Nanobody variants against a RimJ/RimL family N-acetyltransferase

The target is a RimJ/RimL family protein N-acetyltransferase from Actinomycetes.

Target sequence: MVVTLRVPAGEAGGAPLLLRPWSPGDAAALVEVHRDPALRHWTGRVAGDERAAASLLANERRGWLTGERRAFAVLEELDEPDPARQEPGRAQDGRSAGGPAACLWVEGGRLAGHVVLKGCRSGAPVAEVGYWTAAHARGRGVAPRALEAVVAWAFETYGPAGLRRLELLHQVDNTASCRVAAKTRFVLDGVLPPAPPAWPGSGHRHVRHAD

Starting nanobody, numbered sequentially rather than by an antibody scheme: QVQLVESGGGLVQPGGSLRLSCVASGFTTPPGTAVPMGWFRQAPGKEREGLSRIAMDSSGATSYSDSVKGRFTISRDNAKNTVYLQMNSLKPEDTAVYYCARLVRILRTGVETFYWGQGTQVTVSS

Predicted starting complex, target first:
């Protein structure tokens, strides 16, 4: 069974968001987004080329099949500029209009991020969420809106089966993640010790309980 | 676990009829809530198109896209958690995979959650 989430337009004028499972057609967009140094710094899983992206996307699809990991591509519902409507005599491929930016357009809109629910098996009382935001989408409310949608969906779907708490973990130096946690009603629960090499400094654990 | 199961697809000649069924199970929403269910279709190479929806509350309010209005009728049986799509006067253009969907609007968030079935093939050809 496939799940999609639609988030209405934000109060600050942000586009509606579509959250859907990752698909093979997203590979080029994922490579482009992963060129961002901030994502490469904070996440351990980046795609350097389309082959690596295809492997990551296949893992996310497998997670949906097994139910251990439910990852969403986060899309802004915007109209892609139509290359076929450009003036005659211009290049007609999708790459002529914007180079790297043109590959961000996929089924459902412009790629803006990723949200994942991990450990959401039947009867599990605790699961973890994770997210990242594409560089172009930062500071525009995308991450908190997308995360809130997945939190709401997770409790609606898995609450009857016993899910009672969600956890959000991040390195303490990633202050944007603290702000996202606060905006999504996660409460700081603890400070985690360093875990080099992946986490050379301390971490935060934020928690959100089912209502 | 939440589940939607479509049935009733098949091959039919132009002008013929089919009745699709969709059984919902595992949803926590109480009976009689205003959580709509609906039918969508997707032809090869085209975007998924909304066809009809029905409110599952006491109102039973229905709506139809212009492409099927007057030919298709959505109905429900809340006791069986089932919706139906009666398709009459079928045309070759109606050839597609037909999907049942349940829309769950999460209170106070404005988030719409779409649960999709696996789909049932409908083929209209002579």

All structures and outcomes here come from computation, and none has been measured by experiment.

Q: The starting design is the first baseline, and trial 1 makes the edit F114D in its CDR3 loop. The backbone of Phe114 hydrogen-bonds to that of target Thr4. What does aspartate do here?

A: The edit is predicted to be strongly deleterious. The model can no longer place the nanobody reliably. Aspartate could form the same backbone bond, so the cause may be the missing ring or aspartate's poor suitability for an extended strand.

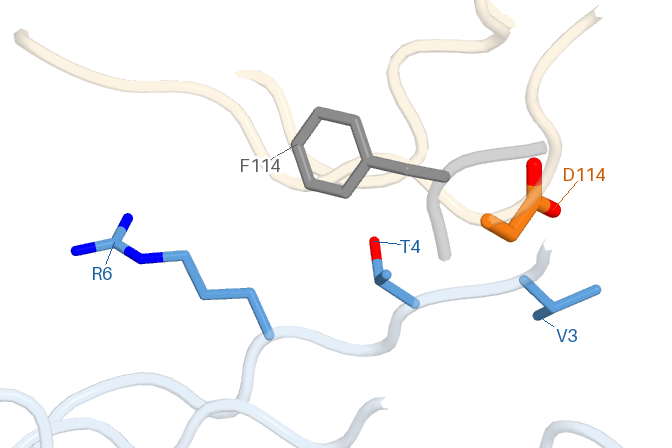
F114D near target Val3, Thr4 and Arg6, with the old side chain gray, the new one orange and target residues blue. Throughout, dashed lines are the polar contacts of just the one model drawn; the text follows the consensus of the predictions, so the two can differ.

Q: Trial 2 is T28F+V111K+F114H. Thr28 in CDR1 touches target Pro160, Val111 in CDR3 lies against target Val7 and Ala149, and Phe114 pairs its backbone with target Thr4. How does the variant compare?

A: It scores far below the baseline, and no dependable binding arrangement emerges. A charged lysine among nonpolar neighbors is a plausible cause, but the three edits cannot be separated.

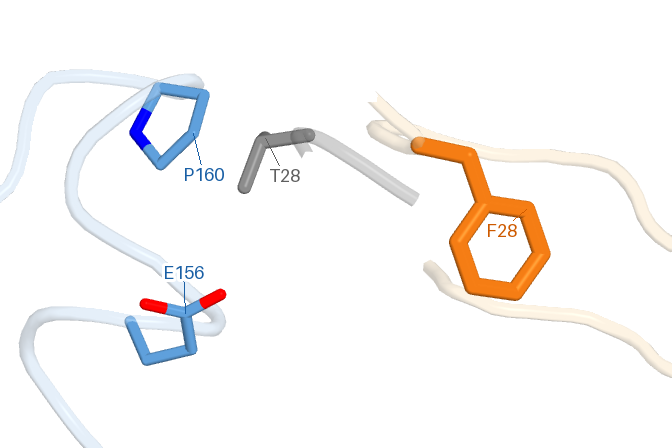
T28F beside target Glu156 and Pro160.

Q: Trial 3 makes Y115T in CDR3. Tyr115 contacts target Met1, Val3 and Trp153 and hydrogen-bonds to target Thr157. What follows from exchanging one hydroxyl-bearing residue for another?

A: By the model, the variant is much less likely to bind, and its position on the target is uncertain. Threonine is probably too short to span the target's first strand and the neighboring helix as tyrosine does.

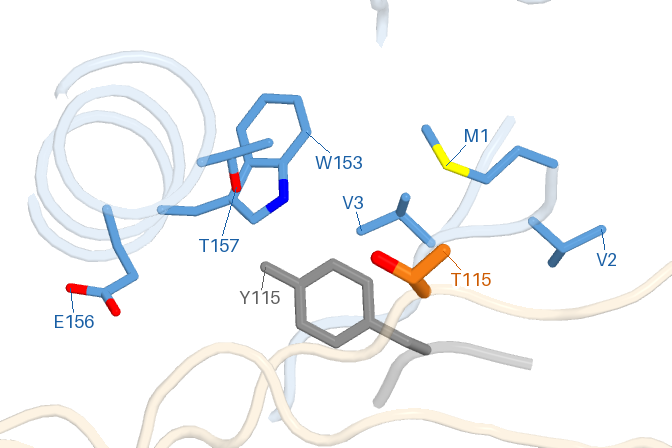
Y115T with target Met1, Val3, Trp153 and Thr157.

Q: In trial 4, V111L lengthens the binder side chain that meets target Val7 and Ala149. What is the effect?

A: Leucine is predicted to be strongly deleterious, leaving no trustworthy complex to inspect. Both residues are nonpolar, so shape may be responsible. Valine branches at the beta carbon, next to the backbone, which favors an extended chain, whereas leucine carries its bulk farther out.

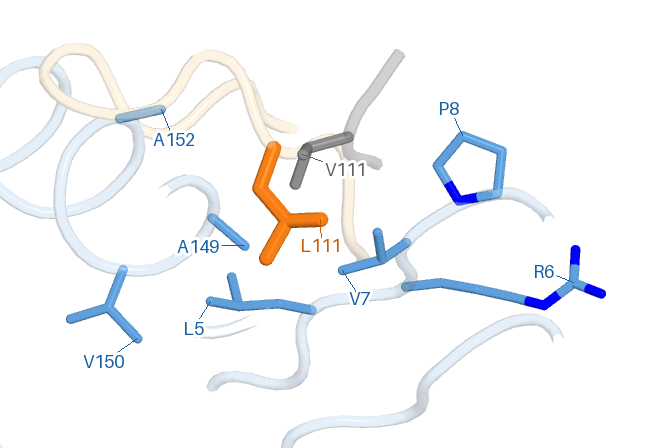
V111L among target Val7, Pro8, Ala149 and Ala152.

Q: Trial 5 combines T109K+E112D+F114R, all in CDR3. Thr109 grazes target Pro8, while Glu112 and Phe114 form backbone hydrogen bonds with target Arg6 and Thr4, respectively. How does this set fare?

A: The set scores far below the baseline, with no settled placement. An arginine at binder position 114 might repel target Arg6, and aspartate might weaken the strand pairing, but no edit can be blamed individually.

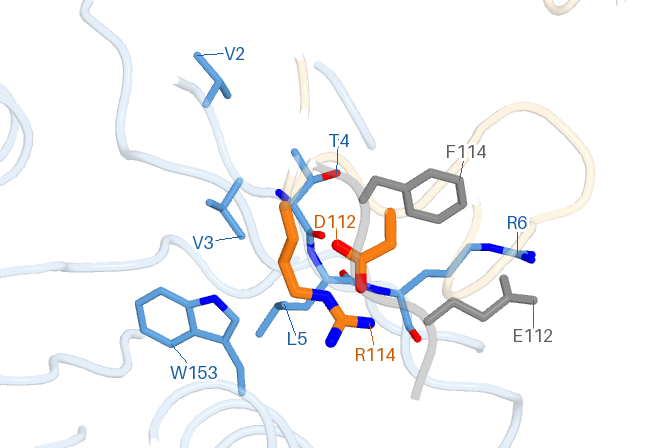
F114R and E112D alongside target Thr4, Leu5 and Arg6.

Q: Trial 6 is T113I. Thr113 sits in CDR3 between those backbone-paired residues and rests against target Leu5. What happens with isoleucine?

A: The edit is predicted to be strongly beneficial, and this variant becomes the baseline. Ile113 keeps the contact with target Leu5 and also reaches Trp153 and Glu156 on the target helix. It likely suits this largely nonpolar spot because it retains threonine's branching while replacing the hydroxyl with hydrocarbon. Elsewhere, binder Glu112 gains a salt bridge to target Arg6, and binder Phe114 settles against the same arginine. Binder Arg108 also comes near target Arg185, a potentially repulsive pairing.

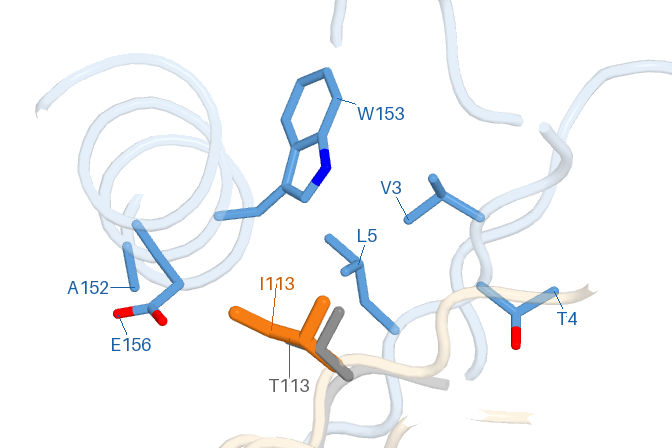
T113I with target Leu5, Trp153 and Glu156.

Q: Trial 7 makes I113Q, replacing the isoleucine that touches target Leu5, Trp153 and Glu156. How does glutamine compare?

A: It scores far below isoleucine, and the model finds no convincing fit. Burying a polar amide against leucine and tryptophan is probably costly, which agrees with polar threonine also trailing isoleucine.

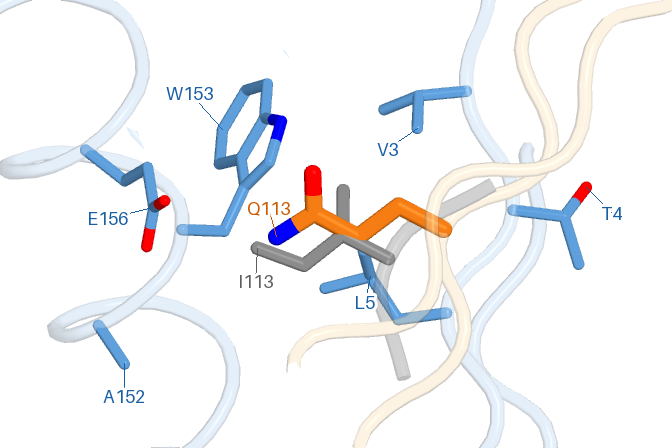
I113Q with target Leu5, Trp153 and Glu156.

Q: Trial 8 applies T109Y+G110L+V111F to CDR3. In the baseline, Thr109 brushes target Pro8 and Glu148, Gly110 brushes target Arg6 and Pro8, and Val111 contacts target Ala149. What do larger side chains do?

A: Together they make the nanobody much less likely to bind, by the model. Yet Tyr109 hydrogen-bonds to target Glu148 and Arg185, and Phe111 spreads over target Val7, Pro8, Glu148, Ala149 and Ala152, while Leu110 remains peripheral. These contacts do not explain the result. The added bulk or the loss of a flexible glycine may strain the loop.

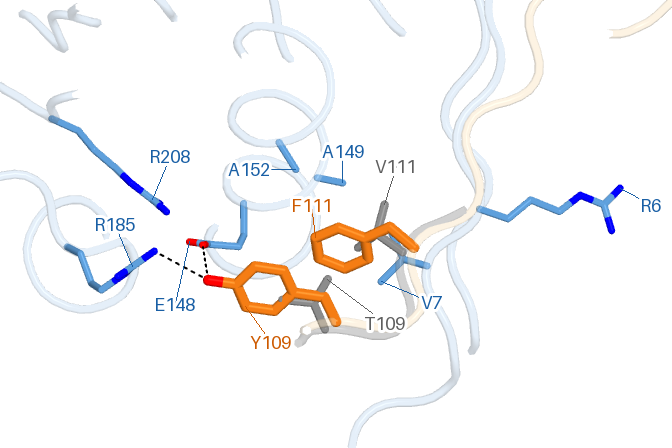
V111F and T109Y near target Val7, Glu148, Ala149 and Arg185.

Q: Trial 9 is Y115R. Tyr115 now lies against target Met1, Val3 and Thr157 and still hydrogen-bonds to that threonine. How does the long side chain of arginine fare?

A: Arginine is predicted to be strongly deleterious, and no well-defined complex results. It has reach and can donate hydrogen bonds, but its charge and flexibility probably make it a poor substitute for a ring beside nonpolar residues.

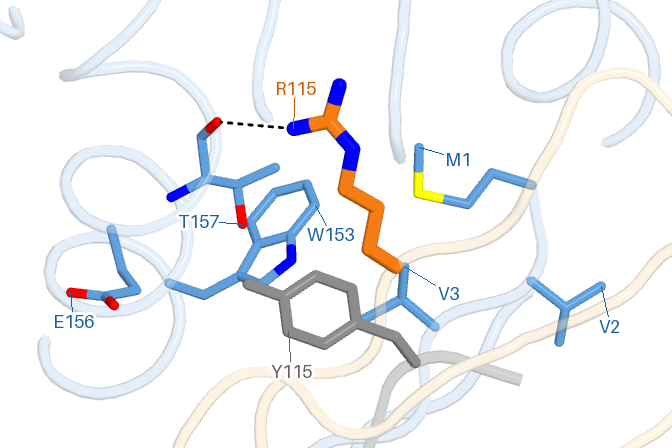
Y115R with target Met1, Val3 and Thr157.

Q: Trial 10, Y115S, puts serine in place of the same tyrosine, which touches target Met1, Val3 and Thr157. What is the outcome?

A: The variant scores far below the baseline and cannot be positioned with confidence. As with threonine, a hydroxyl close to the backbone seems unable to replace one held at the end of an aromatic ring.

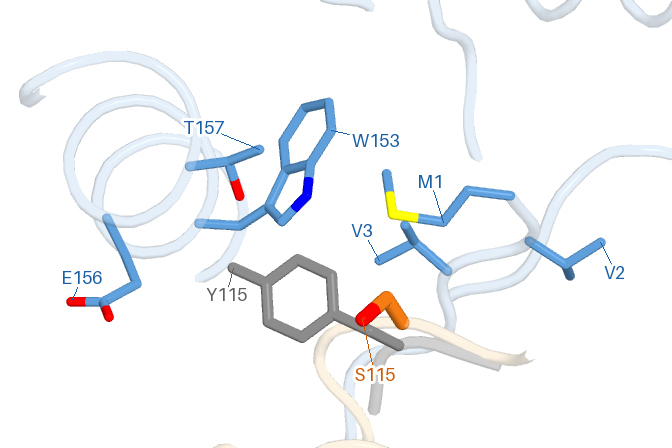
Y115S with target Met1, Val3 and Thr157.

Q: Trial 11 makes V111I, adding a carbon to the binder side chain next to target Ala149. How does the design respond?

A: The edit is predicted to be neutral, so the baseline keeps valine. Ile111 touches target Glu148 as well as Ala149, but the salt bridge from binder Glu112 to target Arg6 is lost, perhaps offsetting the gain. That isoleucine is tolerated where leucine is not suggests a preference for beta branching, although the two are tested on different baselines.

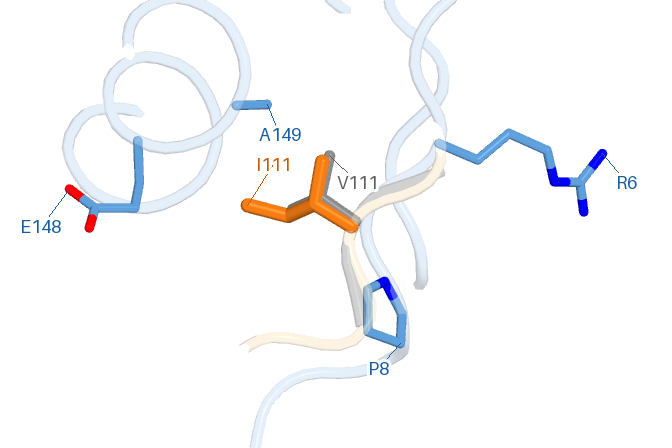
V111I near target Arg6, Glu148 and Ala149.

Q: Trial 12 is T109S+G110R+I113T. Thr109 makes only glancing contact with target Pro8 and Glu148, as does Gly110 with target Arg6 and Pro8. Ile113 sits against target Leu5, Trp153 and Glu156. Where does the variant rank?

A: It scores far below the baseline. Ser109 and Arg110 hardly engage the target, and Thr113 keeps target Leu5 but loses the helix. Elsewhere, binder Ile106 meets target Glu156, binder Tyr115 hydrogen-bonds to target Trp153, and binder Arg108 is no longer close to target Arg185. Given trial 6, losing Ile113 is the likeliest cause, though the other edits may contribute.

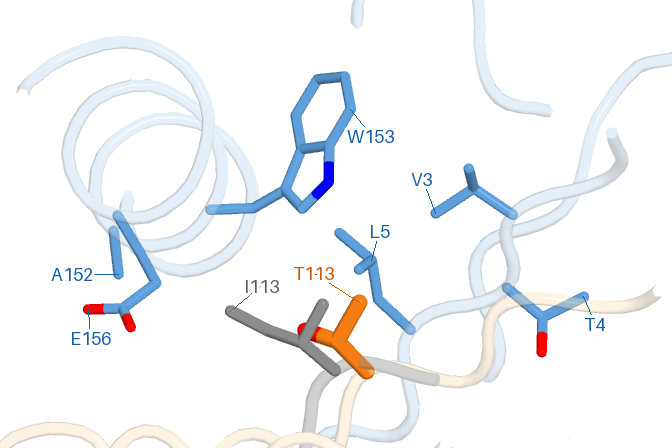
I113T with target Leu5, Trp153 and Glu156.

Q: Trial 13 combines P30A+F114Y+Y115N. Pro30 in CDR1 has no lasting contact with the target. Phe114 pairs with the backbone of target Thr4 and leans on target Arg6, and Tyr115 meets target Met1, Val3 and Thr157. What is predicted?

A: Binding is much less likely, by the model, which settles on no reliable arrangement. Since each single replacement of Tyr115 is strongly deleterious, Y115N is the main suspect, but it is not isolated here.

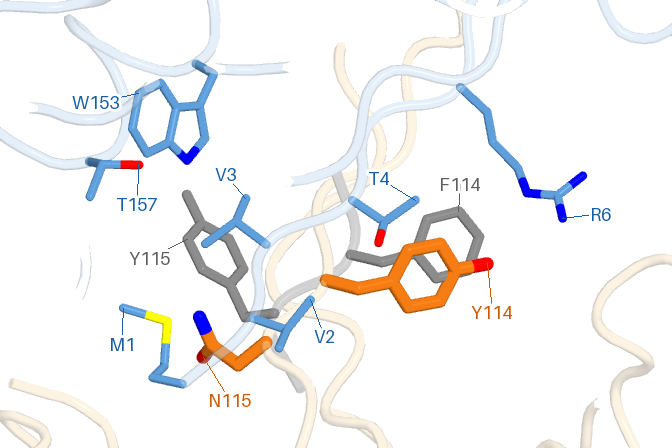
Y115N and F114Y with target Met1, Val3, Thr4, Arg6 and Thr157.

Q: Trial 14 is P30R+L103I+V111I. Neither Pro30 in CDR1 nor Leu103 in CDR3 touches the target consistently, and Val111 contacts target Ala149. How does this set fare?

A: The set is predicted to be beneficial, and all three edits enter the baseline. Arg30 forms a salt bridge with target Glu156, while Ile103 makes no stable contact. Ile111 touches target Glu148 and Ala149, and binder Glu112 again loses its salt bridge to target Arg6. Because V111I alone is neutral, the new charge pair is a plausible source of the gain, although an indirect effect of L103I cannot be excluded.

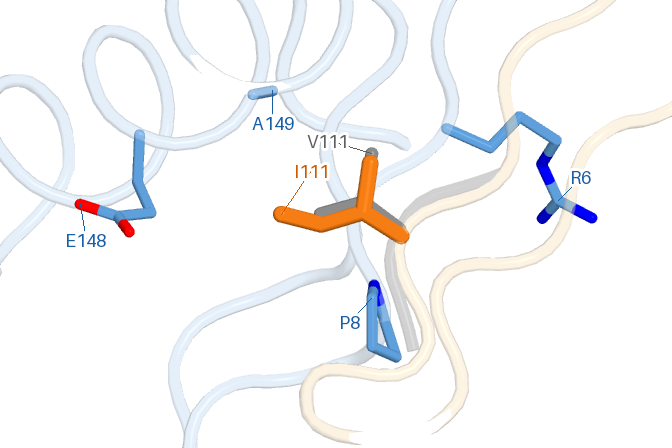
V111I beside target Pro8, Glu148 and Ala149.

Q: Trial 15 applies I111Y+I113M+F114M. Ile111 touches target Glu148 and Ala149, and Ile113 touches target Leu5, Trp153 and Glu156. Phe114 lies against target Arg6 and bonds to the backbone of target Thr4. What is the effect?

A: The combination is predicted to be strongly deleterious. Tyr111 adds contacts with target Val7, Pro8 and Ala152, and Met113 also reaches that alanine. Met114 keeps the backbone bond but rests on target Thr4 instead of Arg6. Binder Arg108 loses a salt bridge to target Glu148, along with its proximity to target Arg208. That lost bridge, or the loss of beta branching at binder positions 111 and 113, may outweigh the wider contact.

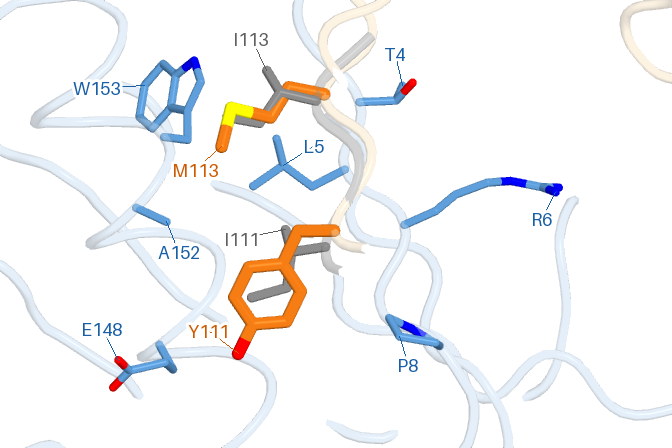
I113M and I111Y among target Leu5, Pro8, Glu148, Ala152 and Trp153.

Q: Trial 16 makes I111V, shortening the binder side chain that meets target Glu148 and Ala149. How does valine compare in this setting?

A: The edit is predicted to be neutral, and the baseline retains isoleucine. Val111 keeps target Ala149 and gives up Glu148, so that extra contact appears to matter little. This also points to P30R, L103I or both as the source of the gain in trial 14.

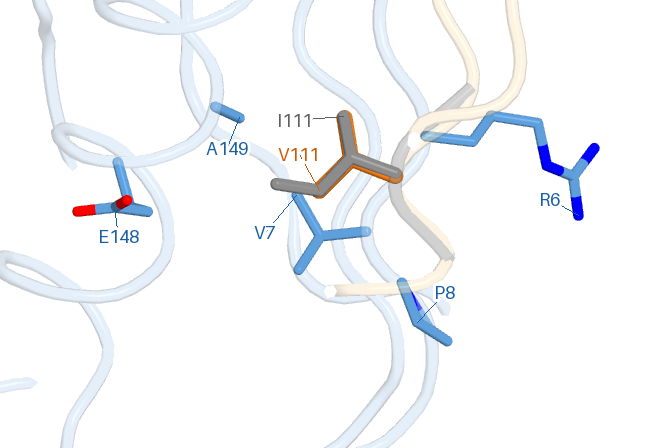
I111V near target Glu148 and Ala149.

The best design overall comes from trial 14. It carries P30R+L103I+V111I+T113I and scores far above the starting design, with a confidently predicted interface.

Final sequence: QVQLVESGGGLVQPGGSLRLSCVASGFTTRPGTAVPMGWFRQAPGKEREGLSRIAMDSSGATSYSDSVKGRFTISRDNAKNTVYLQMNSLKPEDTAVYYCARIVRILRTGIEIFYWGQGTQVTVSS

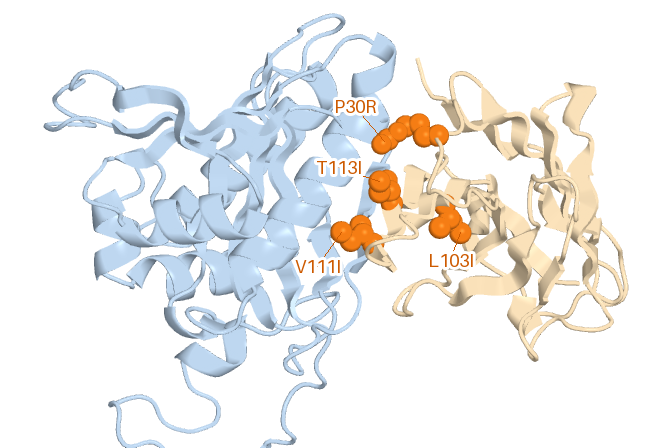
The whole final complex, with the target pale blue, the binder pale orange and the side chains that differ from the start as orange spheres.

The predictions favor a binder that runs along the target's first strand, with the backbones of binder Glu112, Phe114 and framework Trp116 bonded to target Arg6, Thr4 and Val2, respectively. Side chains from this stretch reach the adjacent target helix. Binder position 113 does best with nonpolar isoleucine against target Leu5 and Trp153, and position 115 with tyrosine spanning target Met1, Val3 and Thr157. Binder position 111 suits valine or isoleucine beside target Ala149, and Phe114 is best retained. Binder Arg30 and Arg108 complement target Glu156 and Glu148, though neither arginine is tested alone.

The predictions disfavor threonine or glutamine at binder position 113, small or charged replacements for Tyr115, aspartate at 114 and leucine at 111. Lysine and aromatic residues at 111 also look risky, though they appear only alongside other edits. Bulk added merely to touch more of the target is best avoided, since variants with wider contact can still score far below the baseline.